A nanobody against a Streptomyces DUF4265 protein

How does a binder cover a surface where greasy and charged groups sit side by side? This site on a DUF4265 domain-containing protein from Streptomyces mixes methionines and aromatic rings, which favor burial, with arginines and backbone groups, which need polar partners when they lose water.

Target sequence: MAMTDLAPFGLGRMLEQLWLRENSGGSGYEVCCVPFYAYGLSLGDVVGKSGADFIDRLIVKSGRRVLRVLFADSQDSMEARSALREAVAEVGLLSEWNGDRHVAIDVPGNAMMQRVFDSVREDVAAGNAFWEWGDSKVFETI

Starting nanobody (VHH): QVQLQESGGGLVQAGGSLRLSCAASGNISSNDEMGWYRQAPGKEREFVAAIRSAANINYADSVKGRFTISRDNAKNTVYLQMNSLKPEDTAVYYCASFPYEYWGQGTQVTVSS

The two are predicted to dock like this:
């Protein structure tokens, strides 16, 4: 496990813990969780650490993406949250929820995402849900 | 209902350039993302680049600074300008769109050393 400083992404005083394992084919560490807040990191990426505690560089990209969805805190989004959970499970994607309104979804390059996007389409159009790719910014360290 | 057709692939020497095009045969919203993925032999398909608007462009780190994605909404076409090509860029390149998901059939890019 190591920390990523979120200050480069506009989230000062915040850190994100990421689960790592030793890279079986070389130096560095493989990300073995779905990054939730840090931009530019995905499951399977190979990273370097500064000492034992902090990720300090990106070495190899896995080719995967992270899709993040945020729901408004309202009754209007309750069905979309359930539909998204079902779609993610149906496609077989790994995801992590922070509370009941914010989710990070691992997206392999070969994933077919239509059902995931369909599940939130109306809520996004109505302003009740928002999505972004986790690579909308590059990975940076302080 | 939408079909994506890639073109512009081919054989090129390392250090060379290619420009890929992806034309859509139907309506794709100007707010939808269009992008490029690639799959090298024996490897999984990986993300390369995507564009939703001039202000919302994403690149894989491995191609940043060398590849440029652009879009002509009037022509329903997205482009990938690939400069400073390397042998590891050899792959079939696929065009894709989101959140209404469509995939092209792919175009081969081969970079010889």
């Amino acid at each position: 496990m190591a920390m990523t400083d979120l200050a480069p992404f506009g989230l000062g005083r915040m850190l994100e813990q990421l689960w790592l394992r030793e890279n079986s084919g070389g130096s560095g560490y493989e990300v073995c969780c779905v990054p939730f807040y840090a931009y530019g990191l995905s499951l399977g990426d190979v990273v370097g650490k500064s000492g034992a505690d902090f990720i300090d560089r990106l070495i190899v990209k896995s080719g995967r993406r992270v899709l993040r969805v945020l729901f408004a805190d309202s009754q209007d989004s309750m069905e979309a949250r359930s539909a998204l959970r079902e779609a993610v499970a149906e496609v077989g994607l790994l995801s992590e929820w922070n509370g009941d309104r914010h989710v990070a979804i691992d997206v392999p390059g070969n994933a077919m995402m239509q059902r995931v996007f369909d599940s939130v389409r109306e809520d996004v159009a109505a302003g009740n849900a928002f999505w972004e790719w986790g690579d909308s910014k590059v990975f940076e360290t302080i | 209902q939408v079909q994506l057709q890639e073109s512009g692939g081919g054989l090129v020497q390392a250090g060379g350039s290619l420009r890929l095009s992806c034309a859509a045969s139907g309506n794709i919203s100007s707010n939808d993302e269009m992008g490029w993925y690639r799959q090298a032999p024996g490897k999984e398909r990986e993300f390369v680049a995507a564009i939703r608007s001039a202000a919302n462009i994403n690149y894989a780190d491995s191609v940043k600074g060398r590849f440029t994605i652009s879009r002509d909404n009037a022509k329903n076409t997205v482009y990938l300008q690939m400069n400073s090509l390397k042998p590891e860029d050899t792959a079939v390149y696929y065009c894709a769109s989101f959140p209404y998901e469509y995939w092209g059939q792919g175009t081969q890019v081969t970079v010889s050393s």

All structures and binding outcomes here are computed predictions, not measurements. Residues are numbered sequentially along each chain, without an antibody numbering scheme.

At the start, binder residues 98 to 101, in the third binding loop (CDR3), lie against the target helix bearing M113, Q114, F117 and R121. CDR1 and CDR2 reach the target's strand residues R65, W131 and W133, while the framework meets nearby loops. Each candidate makes one or two swaps in the baseline, the best design so far.

Candidate 1. N58D+E101N has a predicted consequence for complex formation: a large loss. In the baseline, binder N58 in CDR2 rests against target D135 and S136, and binder E101 hydrogen-bonds to the backbone of target M113 and Q114. The candidate cannot be placed reliably. An aspartate near D135 may be repelled, and asparagine may fall short of that backbone, but the two effects cannot be separated.

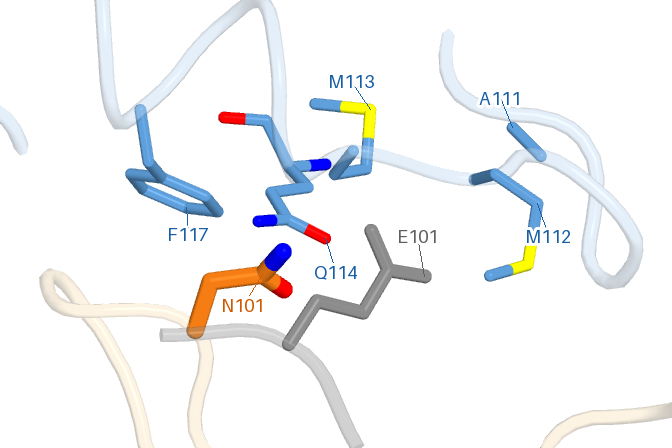
E101N beside target M112, M113 and Q114, with the old side chain gray, the new one orange and target residues blue. Each close-up shows one of several predicted models, with close polar atoms joined by dashes; some don't hold up in repeat predictions, and the text doesn't count them.

Candidate 2. Binding is examined for P99I+Y100F, and the modelled result is a large loss relative to the baseline. Binder P99 lies against target F117 and W131, and binder Y100 against target R121. No dependable arrangement emerges after the swaps. Losing proline's ring may loosen CDR3, although the missing tyrosine hydroxyl could also matter.

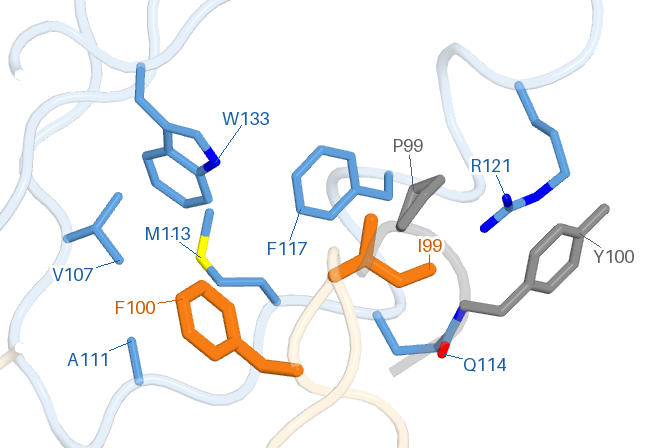
P99I+Y100F laid onto the baseline pose, near target F117, R121 and W133.

Candidate 3. For E33L, the computed call is far worse. Binder E33 in CDR1 forms a salt bridge with target R65 and both touches and hydrogen-bonds to target W133. Leucine's side chain can supply neither polar interaction, which probably explains why the complex becomes uncertain.

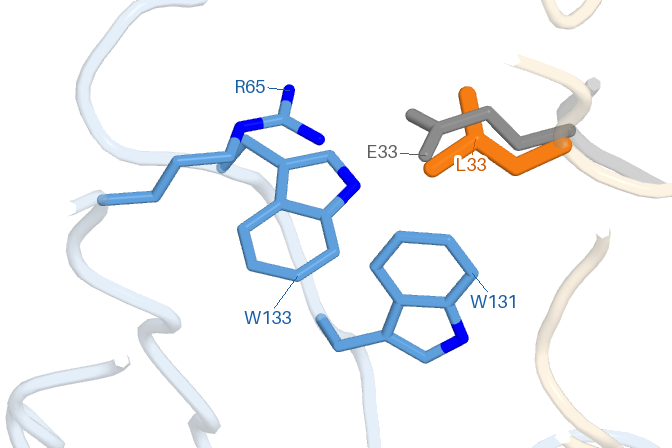
E33L laid onto the baseline pose, with target R65, W131 and W133.

Candidate 4. R52F+Y100N is assessed, and the predicted verdict is a gain. In CDR2, binder R52 touches target W131, whereas F52 reaches both W131 and W133. Binder N100 replaces tyrosine's packing against target R121 with a hydrogen bond. A ring plausibly suits the tryptophans, and an amide the arginine, but neither swap can take sole credit. Both enter the baseline.

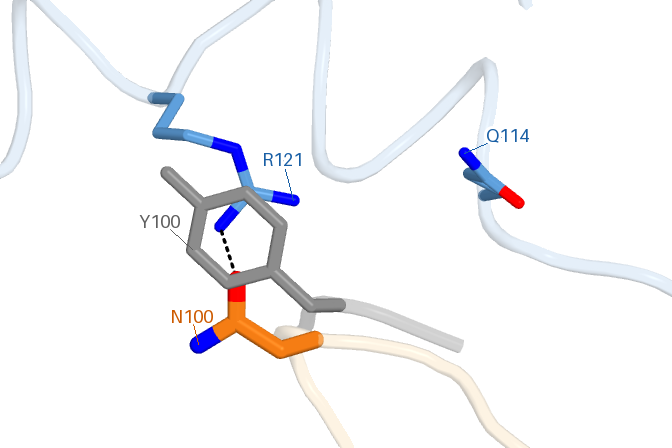
Y100N with target Q114 and R121.

Candidate 5. The expected effect of E33V on complex formation is a loss. The binder adopts a different pose, with V33 against target L70 and F130 instead of glutamate's partners, R65 and W133. This suggests that the carboxylate helps set the binder's orientation.

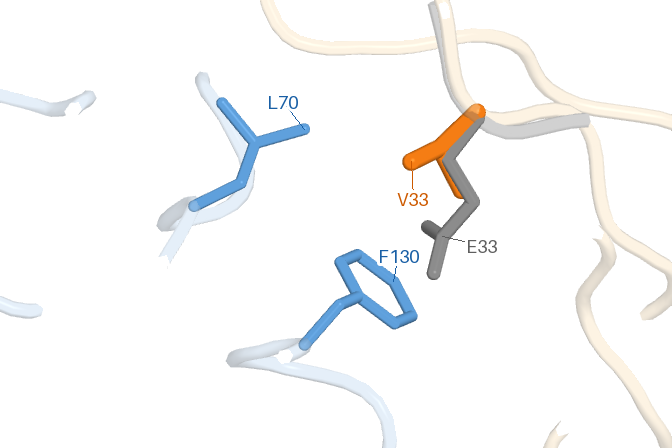
E33V near target L70 and F130, with the baseline binder laid onto the candidate's pose.

Candidate 6. For F52Y+F98Y, predicted binding falls below the baseline. Binder Y52 keeps target W133 but loses W131, and binder E33 stops packing against W133. Binder Y98 retains the target partners F98 now has: M113, F117 and W133. Each swap adds only a hydroxyl, which may disturb the fit around the tryptophans, though neither is tested alone.

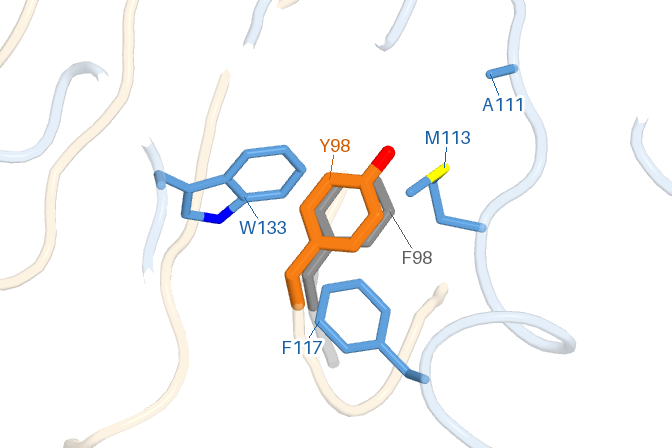
F98Y among target A111, M113, F117 and W133.

Candidate 7. E33D draws a modelled call of far worse. Aspartate keeps the charge that binder E33 presents to target R65, yet no convincing complex forms. Being one methylene shorter, it may be unable to reach target R65 and W133 together. Charge alone appears insufficient.

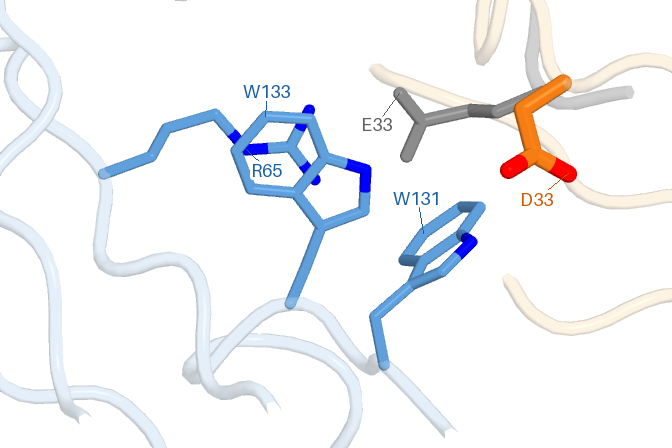
E33D laid onto the baseline pose, beside target R65, W131 and W133.

Candidate 8. F98W is evaluated, and the computed verdict is a loss. Binder W98 still meets target F117 and W133 but gives up phenylalanine's contact with M113. The larger ring presumably sits differently in this hydrophobic patch, so extra surface does not bring a better fit.

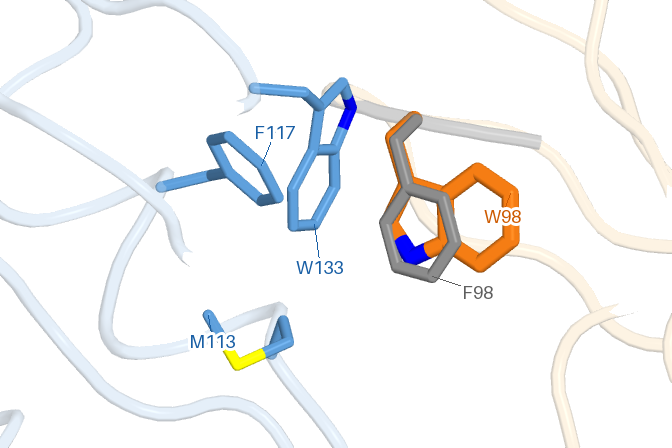
F98W with target M113, F117 and W133.

Candidate 9. A50N carries a large predicted cost to complex formation. Binder A50 in CDR2 only grazes target R65, and with asparagine the binder has no trustworthy placement. A larger side chain may crowd this arginine, which also contacts binder E33 and F47.

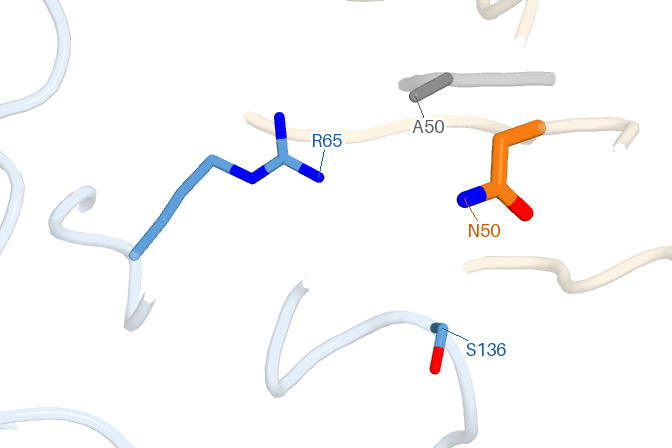
A50N with target R65 and S136.

Candidate 10. Binding is modelled for F52W+F98W, and the result is far below the baseline. The binder's two phenylalanines share target W133 and between them cover M113, F117 and W131. With both enlarged, the pose is unresolved. F98W alone costs less, so tryptophan at 52 seems to add harm, perhaps through crowding.

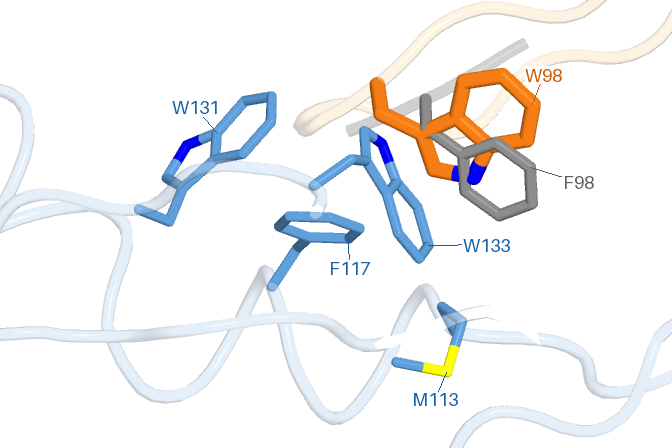
F98W amid target M113, F117, W131 and W133.

Candidate 11. For N100S, the predicted call is worse. Binder N100 hydrogen-bonds to target R121, while S100 only brushes target Q114 and R121. Serine can also accept a hydrogen bond, but it is probably too short to make this one.

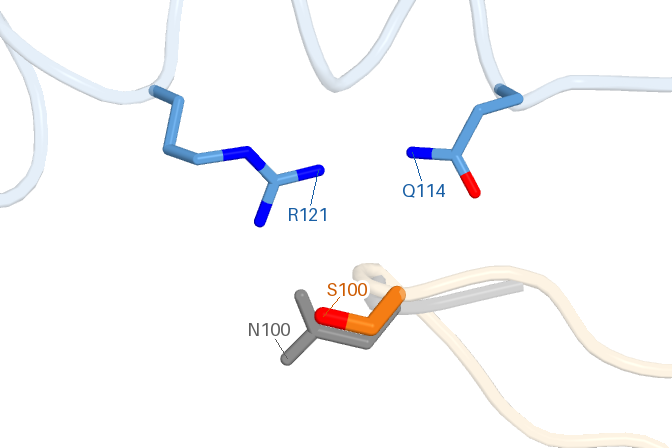
N100S beside target Q114 and R121.

Candidate 12. F52Q+E101N is assessed, and the modelled verdict is a large loss. The swaps remove the binder's ring against target W131 and W133 and its carboxylate at the backbone of target M113 and Q114. No reliable pose remains, and either change could be responsible.

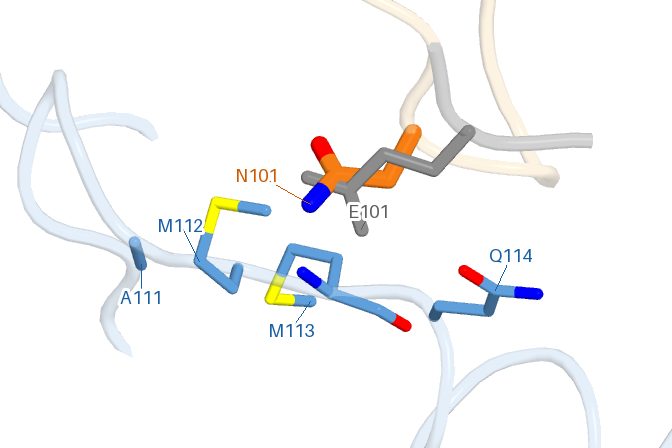
E101N with target A111, M112, M113 and Q114.

Candidate 13. The predicted consequence of A50G for complex formation is a large gain. Alanine's faint touch on target R65 disappears, and binder G50 makes no consistent target contact, so these contacts do not explain the result. Glycine may leave room for R65 or let the binder's backbone adjust, and either idea fits the loss with asparagine. G50 joins F52 and N100 in the baseline.

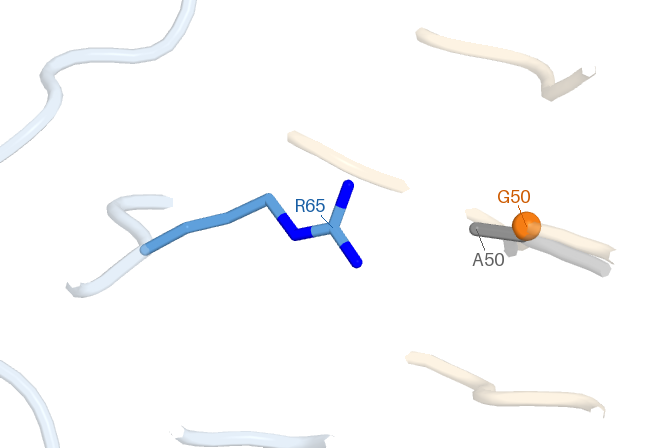
A50G beside target R65.

Candidate 14. With F98S, computed binding drops far below the baseline. Binder S98 touches target F117 and hydrogen-bonds to W133, but the ring's packing against M113 and W133 is gone. Elsewhere, binder Y37 gains contact with target R65, binder N58 bonds to the backbone of target D135, and binder E33 comes near the like charge of D135. The new contacts apparently cannot offset lost hydrophobic burial and possible repulsion.

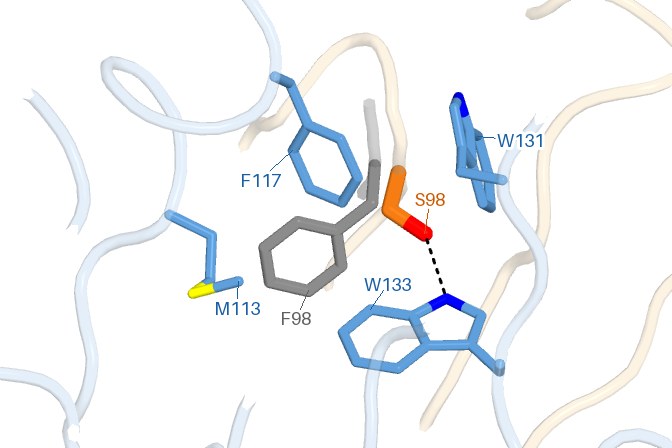
F98S among target M113, F117, W131 and W133.

Candidate 15. F52L receives a predicted call of far worse. Binder F52 spans target W131 and W133, whereas L52 holds no lasting contact. Binder N58 gains a hydrogen bond to target D135, and binder D61 a contact with target K61, without making up the difference. The tryptophans seem to favor a flat ring over a branched hydrocarbon.

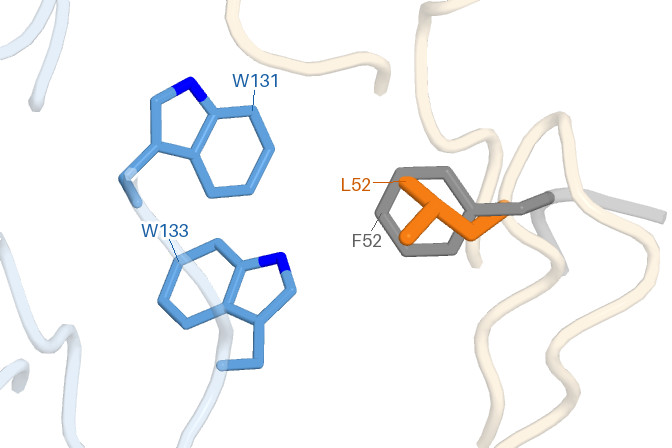
F52L with target W131 and W133.

Candidate 16. F98Y+E101F is evaluated, and the computed verdict is a large loss. One swap adds a hydroxyl to the binder ring facing target M113, F117 and W133. The other removes the carboxylate bonded to the backbone of target M113 and Q114. Either could leave a polar group without a partner, but the pose is too uncertain to tell.

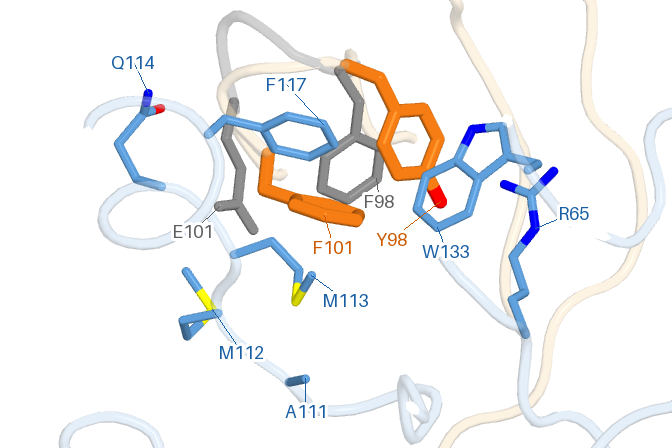
F98Y+E101F laid onto the baseline pose, near target M113, Q114, F117 and W133.

Candidate 17. The expected effect of N100Y+E101D on complex formation is a large loss. Binder position 100 gives up the amide that bonds to target R121, and the shorter acid at 101 may no longer reach the backbone of target M113 and Q114. No credible placement is found, and the cost cannot be divided between the swaps.

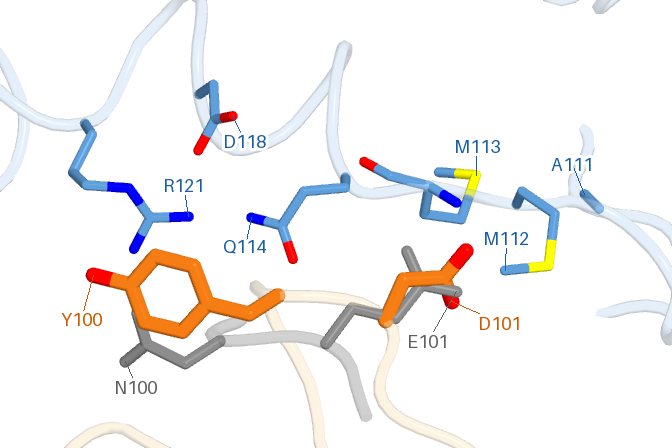
N100Y+E101D laid onto the baseline pose, near target M113, Q114, D118 and R121.

The best design overall is candidate 13, carrying A50G+R52F+Y100N. It is predicted to bind far better than the starting nanobody, with moderate confidence in the modelled interface.

Final sequence: QVQLQESGGGLVQAGGSLRLSCAASGNISSNDEMGWYRQAPGKEREFVAGIFSAANINYADSVKGRFTISRDNAKNTVYLQMNSLKPEDTAVYYCASFPNEYWGQGTQVTVSS

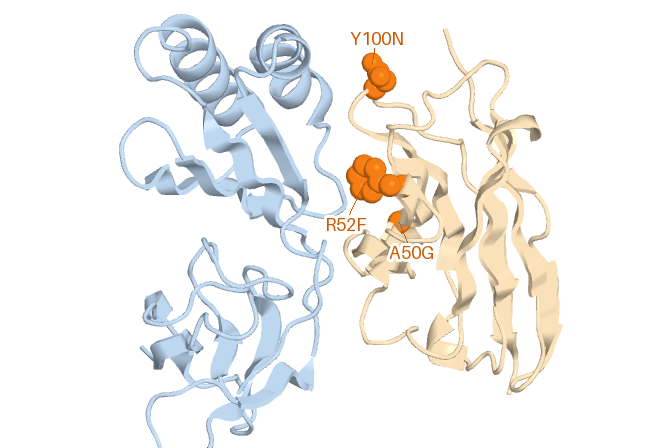
The whole final complex, with the target pale blue, the binder pale orange and the swaps A50G+R52F+Y100N marked by orange spheres.

What does this target want from a binder? On its hydrophobic surface, the predictions favor phenylalanine at binder position 52, against target W131 and W133, and at 98, against target M113, F117 and W133. Its polar groups appear to need partners of sufficient reach: glutamate at binder position 33 for target R65 and W133, and asparagine at 100 for target R121. At binder position 50, near R65, glycine is preferred.

Binder P99 and E101 are worth keeping, although they are only ever changed alongside another residue. E101 meets the backbone at the start of a target helix, where free NH groups generally welcome a carboxylate. The binder's framework residues Y37, R45, E46, F47 and W103 also touch the target, but their preferences are untested.

The predictions argue against shortening or removing the acid at 33, adding bulk at 50, trading the ring at 52 for leucine, enlarging or removing the ring at 98, and shrinking 100 to serine. Even conservative swaps are costly in these models, so a side chain should match the site in length and shape as well as in chemistry.